The binder covers one flank of an ACT domain-containing protein from Streptomyces: a helix, the strand beside it, and the arginine-bearing loop leading into that helix. All structures and binding outcomes here are model predictions, with nothing measured experimentally.

Target sequence: MDHYIVSADLVPGNRSTSLRIMATLHSRNADIHEVSFRRRPAGTSVFSAVVCADPERLDHLVAALGRLVHVTGVTARRTPQVLRQP

Starting 79-residue minibinder: MKKKKIRDYSFVIIKDPEGKRYIYPLADNESEDEDEEYYVRVKFPSKTPKNKMIFITVEATSLEEALEKAKKEYSYLLQ

Here is the predicted structure of the unmutated complex.
Amino acid sequence: MDHYIVSADLVPGNRSTSLRIMATLHSRNADIHEVSFRRRPAGTSVFSAVVCADPERLDHLVAALGRLVHVTGVTARRTPQVLRQP
Amino acid sequence: MKKKKIRDYSFVIIKDPEGKRYIYPLADNESEDEDEEYYVRVKFPSKTPKNKMIFITVEATSLEEALEKAKKEYSYLLQ
Repeated sequence: MDHYIVSADLVPGNRSTSLRIMATLHSRNADIHEVSFRRRPAGTSVFSAVVCADPERLDHLVAALGRLVHVTGVTARRTPQVLRQP
Repeated sequence: MKKKKIRDYSFVIIKDPEGKRYIYPLADNESEDEDEEYYVRVKFPSKTPKNKMIFITVEATSLEEALEKAKKEYSYLLQ
């Protein structure tokens, strides 16, 4: 199991999008360690999560997120073990 | 104009392996203005794996009211 940063680009429209993303990650066995959300006034919004997941299922997870309403793009990359330290 | 709008507010309930319970608001509850920049970052307890997350939604007029309703309606998940 590895840590990934999963990022989803969002269009404006629905306040429940982060709930749907988190529920999807959780139902597909991704352990969510951290989330962030940024909304820009005239631009796209980005939801990001640091997750621990099975690498064999990562493509399926990305595809599932890409099917969500208001999600226009999904990327995932392995964290290089450079996590923030206290 | 004197009335607050009823909105949906969403939370996650996390139970750690030792049975301790947490409730967090989801990241996109906090702002009503689509034209304002908004940023939030939430770090979850590392001991609460995916099997301990329960997602809930309540109707309320503010985040504070929503949290109180969530604790009351879902108290059985927080004990």

The binder's third strand pairs with the target strand from H33 to R39, while its side chains reach target helix residues L19, M22 and H26. Every change is made in the binder and compared with the baseline, the best design so far.

## Variant 1: R7Y and Y39E

With R7Y and Y39E, predicted binding is weaker. In the baseline, binder R7 sits near the like-charged target R15, and binder Y39 rests on target S36 and R38. The new charges look suitable, but no reliable pose emerges to explain the loss.

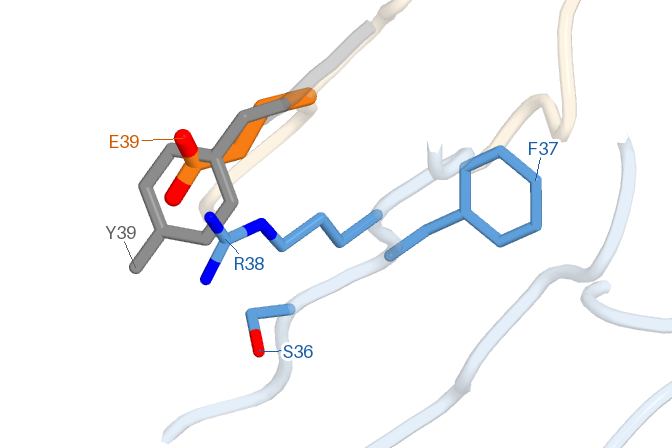
Y39E near target S36, F37 and R38, with the old side chain gray, the new one orange and target residues blue. Each close-up shows one of several predicted models, with close polar atoms joined by dashes; only those that persist from model to model count as bonds in the text.

## Variant 2: R41H and P49K

R41H with P49K gives a predicted gain. On the pairing strand, histidine trades arginine's salt bridge to target E34 for a hydrogen bond and ends a close approach to target R84, plausibly easing repulsion. The loop lysine packs against target D31, which proline only grazed. Both changes enter the baseline.

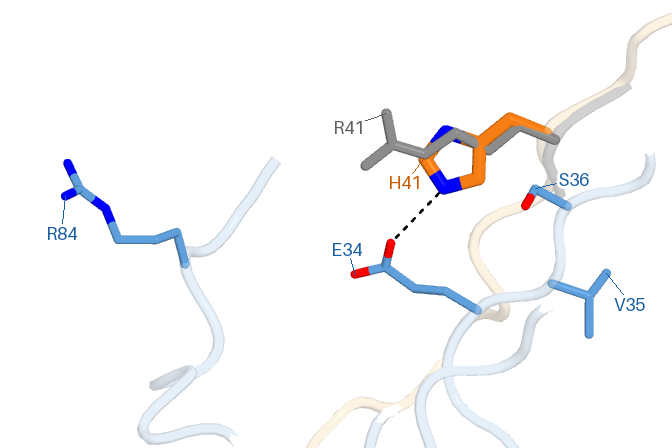
R41H with target E34, V35, S36 and R84.

## Variant 3: S10E and K43Y

Computed binding drops sharply with S10E and K43Y. Glutamate keeps serine's contact with target L19 and adds S16, but a charge may sit poorly against leucine. Tyrosine still touches target E34, without lysine's complementary charge.

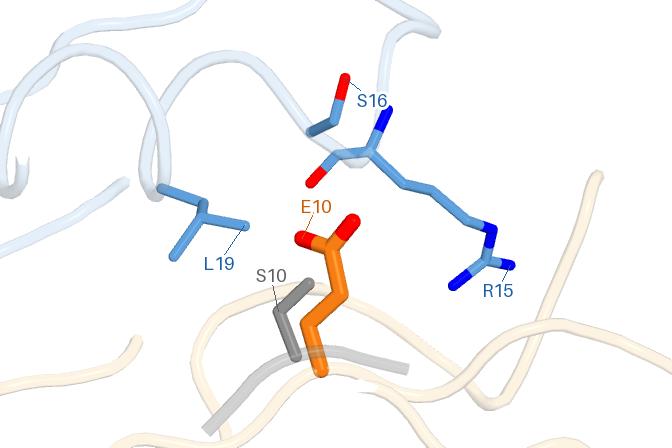
S10E beside target R15, S16 and L19.

## Variant 4: F44L and K47R

F44L plus K47R brings a large predicted loss. Binder F44 bridges helix and strand, lying against target M22, I32, H33 and V35, while loop residue K47 touches target L83. Leucine may underfill the ring's space, though the new pose is too uncertain to tell.

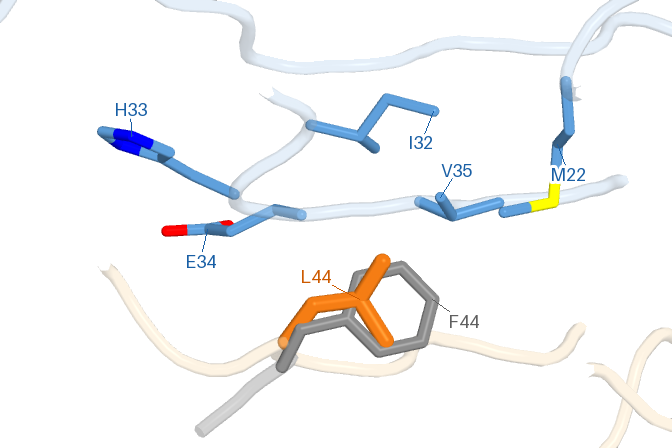
F44L among target M22 and I32 through V35.

## Variant 5: D35E and F44V

D35E and F44V are predicted to diminish binding greatly, and no dependable pose is found. Binder D35 only brushes target P41, so I suspect the small valine, which is unlikely to span the hydrophobic patch under phenylalanine.

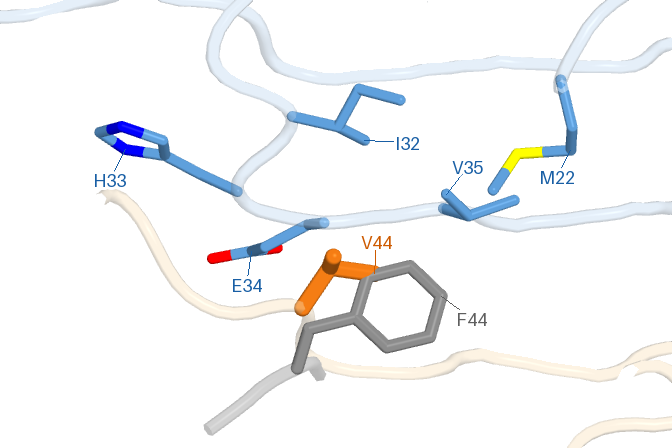
F44V with target M22 and I32 through V35.

## Variant 6: Y38P and V42I

Computed binding goes down with Y38P and V42I. Both strand positions keep backbone hydrogen bonds, but proline loses tyrosine's packing on target F37, and isoleucine loses valine's on target V35. Binder E37 also gives up its salt bridge to target R38.

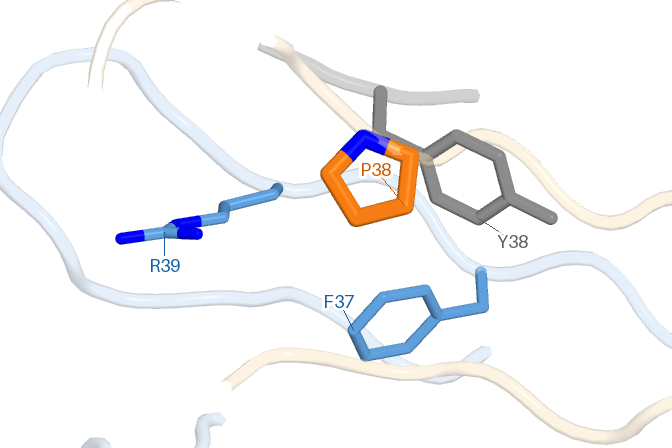
Y38P next to target F37 and R39.

## Variant 7: Y38K and V42N

For Y38K with V42N, predicted binding is much weaker. The original residues pair with the backbone of target R39 and V35. No trustworthy pose results, but lysine would replace a ring on target F37 with a positive charge beside R39, a plausible liability.

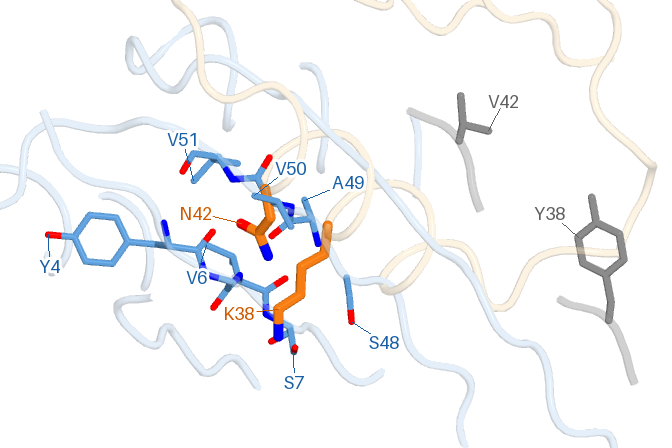
Y38K and V42N overlaid on the baseline's pose, with target Y4 through S7 and S48 through V51.

## Variant 8: K43E and I56E

K43E and I56E produce a predicted loss. Binder position 43 still packs on target E34, now acid against acid, which probably repels. Position 56, on the fourth strand, loses its faint contact with target L19, and the binder's salt bridge to target R38 disappears.

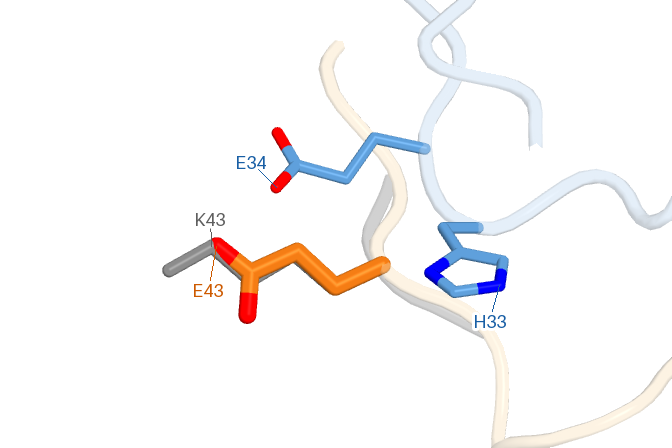
K43E beside target H33 and E34.

## Variant 9: F44H and K49Q

Computed binding falls steeply with F44H and K49Q, leaving the pose unresolved. Histidine retains a ring, but a smaller, more polar one for the patch around target M22 and V35. Glutamine removes the positive charge that lay against target D31.

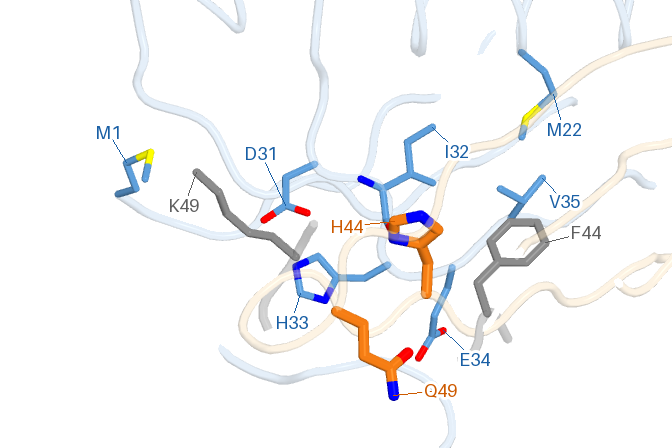
F44H and K49Q with target M1, M22 and D31 through V35.

## Variant 10: E34Y and E37Y

The loop changes E34Y and E37Y are predicted to diminish binding. Binder E37 had a salt bridge to target R38 and packed on P41, whereas both tyrosines merely skim target R39. Removing acids probably suits this arginine-rich stretch poorly.

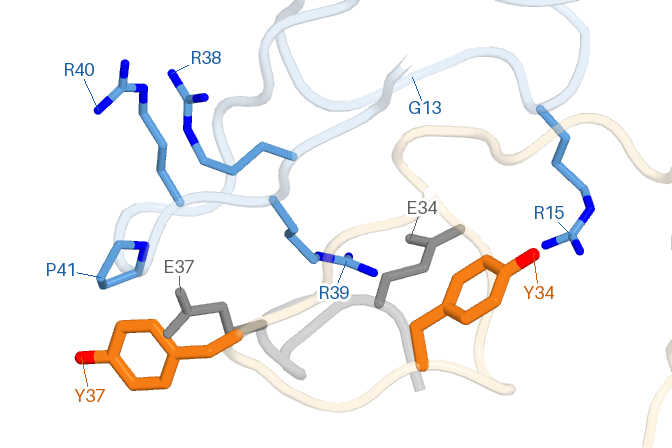
E37Y and E34Y with target G13, R15 and R38 through P41.

## Variant 11: Y39E and V42Q

Y39E with V42Q makes predicted binding stronger. Glutamate leaves target S36 but stays against R38, where its charge should be welcome. Glutamine keeps the backbone pairing with target V35, though not valine's packing. Elsewhere, binder M53 hydrogen bonds through its backbone to target H26.

Both changes are carried forward. Y39E fared differently in variant 1, so its partner change or the surrounding sequence seems to matter.

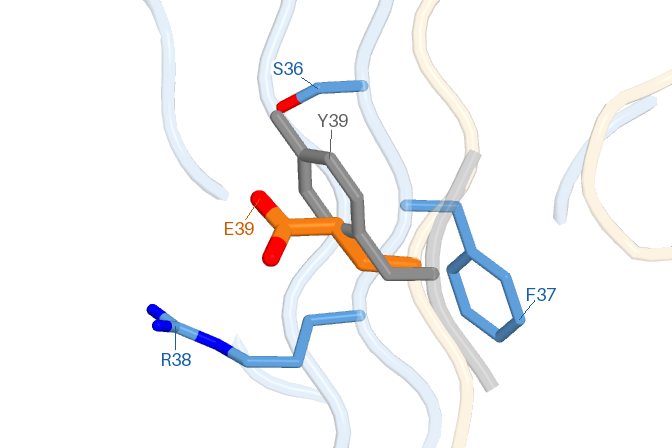
Y39E alongside target S36, F37 and R38.

## Variant 12: F44N and M53F

A large predicted loss follows F44N and M53F, with no credible pose. Asparagine offers little to the hydrophobic patch, and phenylalanine may not fit where flexible binder M53 meets target H26 and I32. Every F44 replacement has now fared badly, though always with a second change.

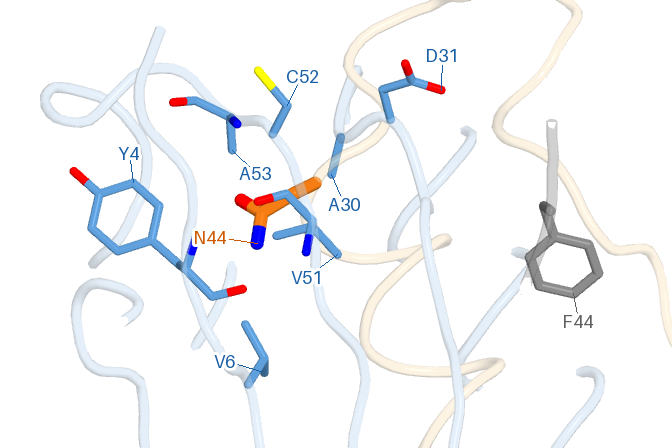
F44N overlaid on the baseline's pose, with target Y4, V6, A30, D31 and V51 through A53.

## Variant 13: A27S and N51R

With A27S and N51R, computed binding goes far down. Serine loses alanine's packing on target F37, and neighboring binder D28 lets go of target S18 and F37, suggesting a shifted loop. Position 51's backbone hydrogen bond moves from target D31 to H26.

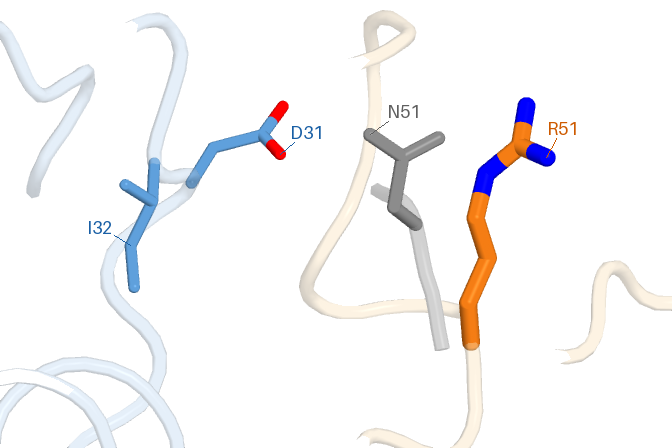
N51R near target D31 and I32.

## Variant 14: E30K and F55A

Predicted binding is far weaker with E30K and F55A. Binder E30 formed salt bridges with target R15 and R39, while lysine holds no stable contact. Binder F55 covered target L19, M22 and A23, but alanine reaches only L19. Either loss could be costly.

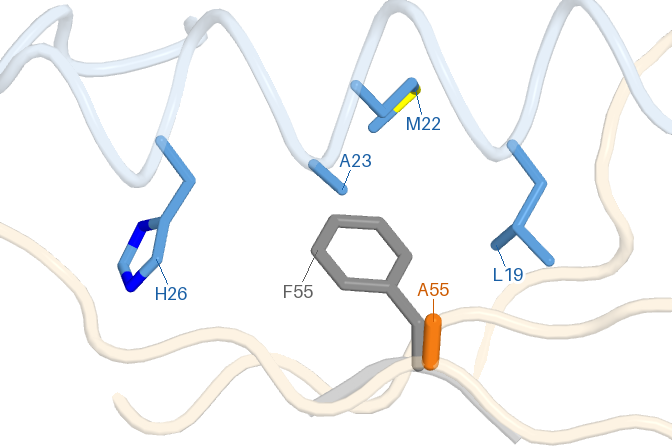
F55A facing target L19, M22, A23 and H26.

## Variant 15: Y38W and K43D

Y38W and K43D lead to a large predicted loss. Tryptophan preserves tyrosine's contacts with target F37 and R39, whereas aspartate puts a like charge beside target E34. That echoes variant 8 and points toward repulsion, although the bulkier ring may contribute.

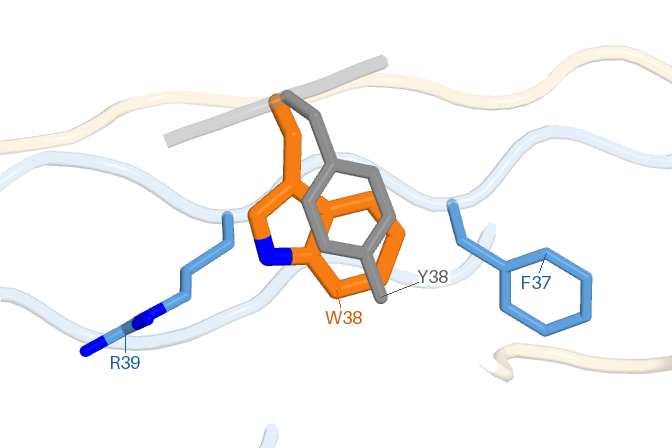
Y38W against target F37 and R39.

## Variant 16: D35G and V40F

D35G and V40F leave computed binding about level, so the baseline stays. Binder position 35 hardly touches the target either way. Position 40 pairs with target F37 through its backbone, which phenylalanine maintains without adding packing.

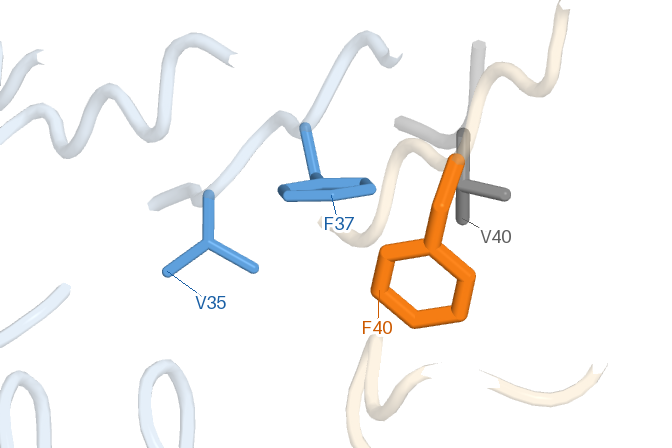
V40F near target V35 and F37.

## Variant 17: E37L and N51A

E37L with N51A is predicted to diminish binding severely. Binder E37 lay against target R40 and P41, and binder N51 made a backbone hydrogen bond to target D31. Losing an acid near arginines or altering a loop's shape could matter, but the pose is too doubtful to say.

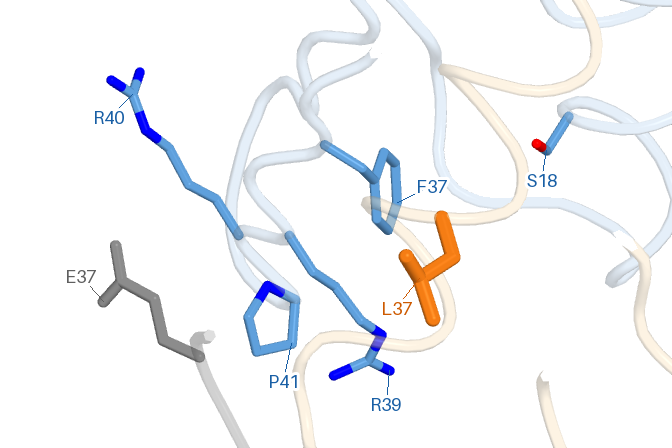
E37L overlaid on the baseline's pose, with target S18, F37 and R39 through P41.

## Variant 18: D8S and K52L

Computed binding declines with D8S and K52L. Serine keeps the first strand's backbone hydrogen bond to target R15, and leucine, like lysine, only grazes target H26. The contacts do not explain this result.

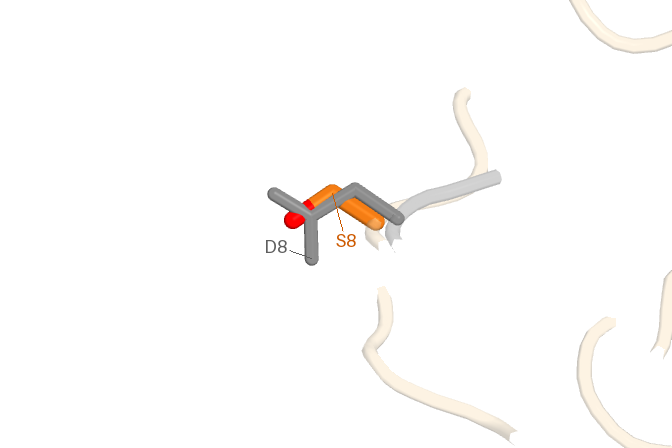
D8S, with no target residue close enough to draw.

## Variant 19: S10N and E34S

S10N and E34S are predicted to boost binding. Where binder S10 only brushed target L19, the longer, uncharged asparagine packs against it and hydrogen bonds to the backbone of target R15. Binder S34 keeps glutamate's backbone bond to target R39, and nearby binder S31 gains packing on target F37. Both changes are kept, and their shares cannot be separated.

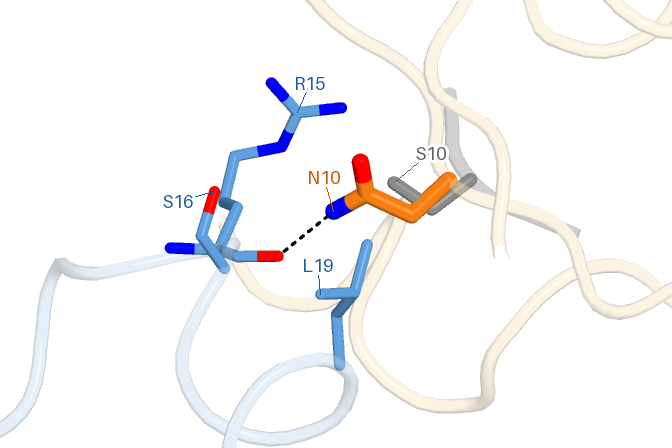
S10N with target R15, S16 and L19.

## The resulting design

The best design is variant 19, carrying S10N, E34S, Y39E, R41H, V42Q and P49K. Its predicted binding is far stronger than the starting design's, and the interface is modelled with confidence.

Final sequence: MKKKKIRDYNFVIIKDPEGKRYIYPLADNESEDSDEEYEVHQKFPSKTKKNKMIFITVEATSLEEALEKAKKEYSYLLQ

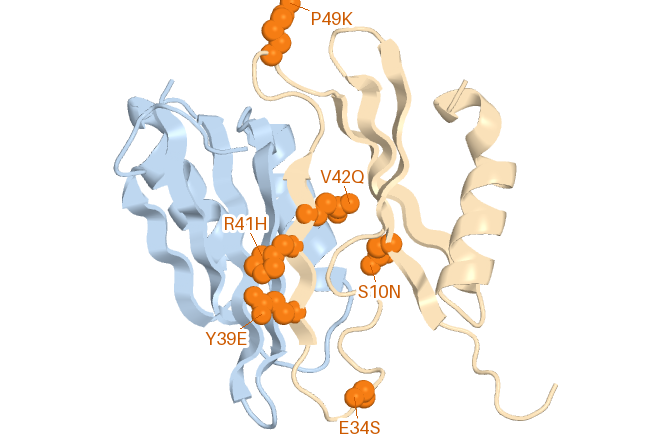
The whole final complex, target pale blue and binder pale orange, with side chains that differ from the start as orange spheres.

## What this target wants

Because changes came in pairs, these preferences are inferences. The predictions favor a binder strand whose backbone pairs with target H33, V35, F37 and R39, backed by hydrophobic cover. That means phenylalanine at binder 44 between helix and strand, F55 over target L19, M22 and A23, and M53 against target H26 and I32. Binder A27 and Y38 rest on target F37, with D28 holding target S18.

Around this core, they favor acids at binder 30, 37 and 39 near the target's arginines, lysines at 43 and 49 toward target E34 and D31, and hydrogen-bonding N10 and H41. Binder 40 and 42 work mainly through backbone and tolerate some variety.

They disfavor smaller or polar replacements for binder F44, trimming F55, an acid facing target E34, and a positive charge at binder 30 or 38 beside target R39.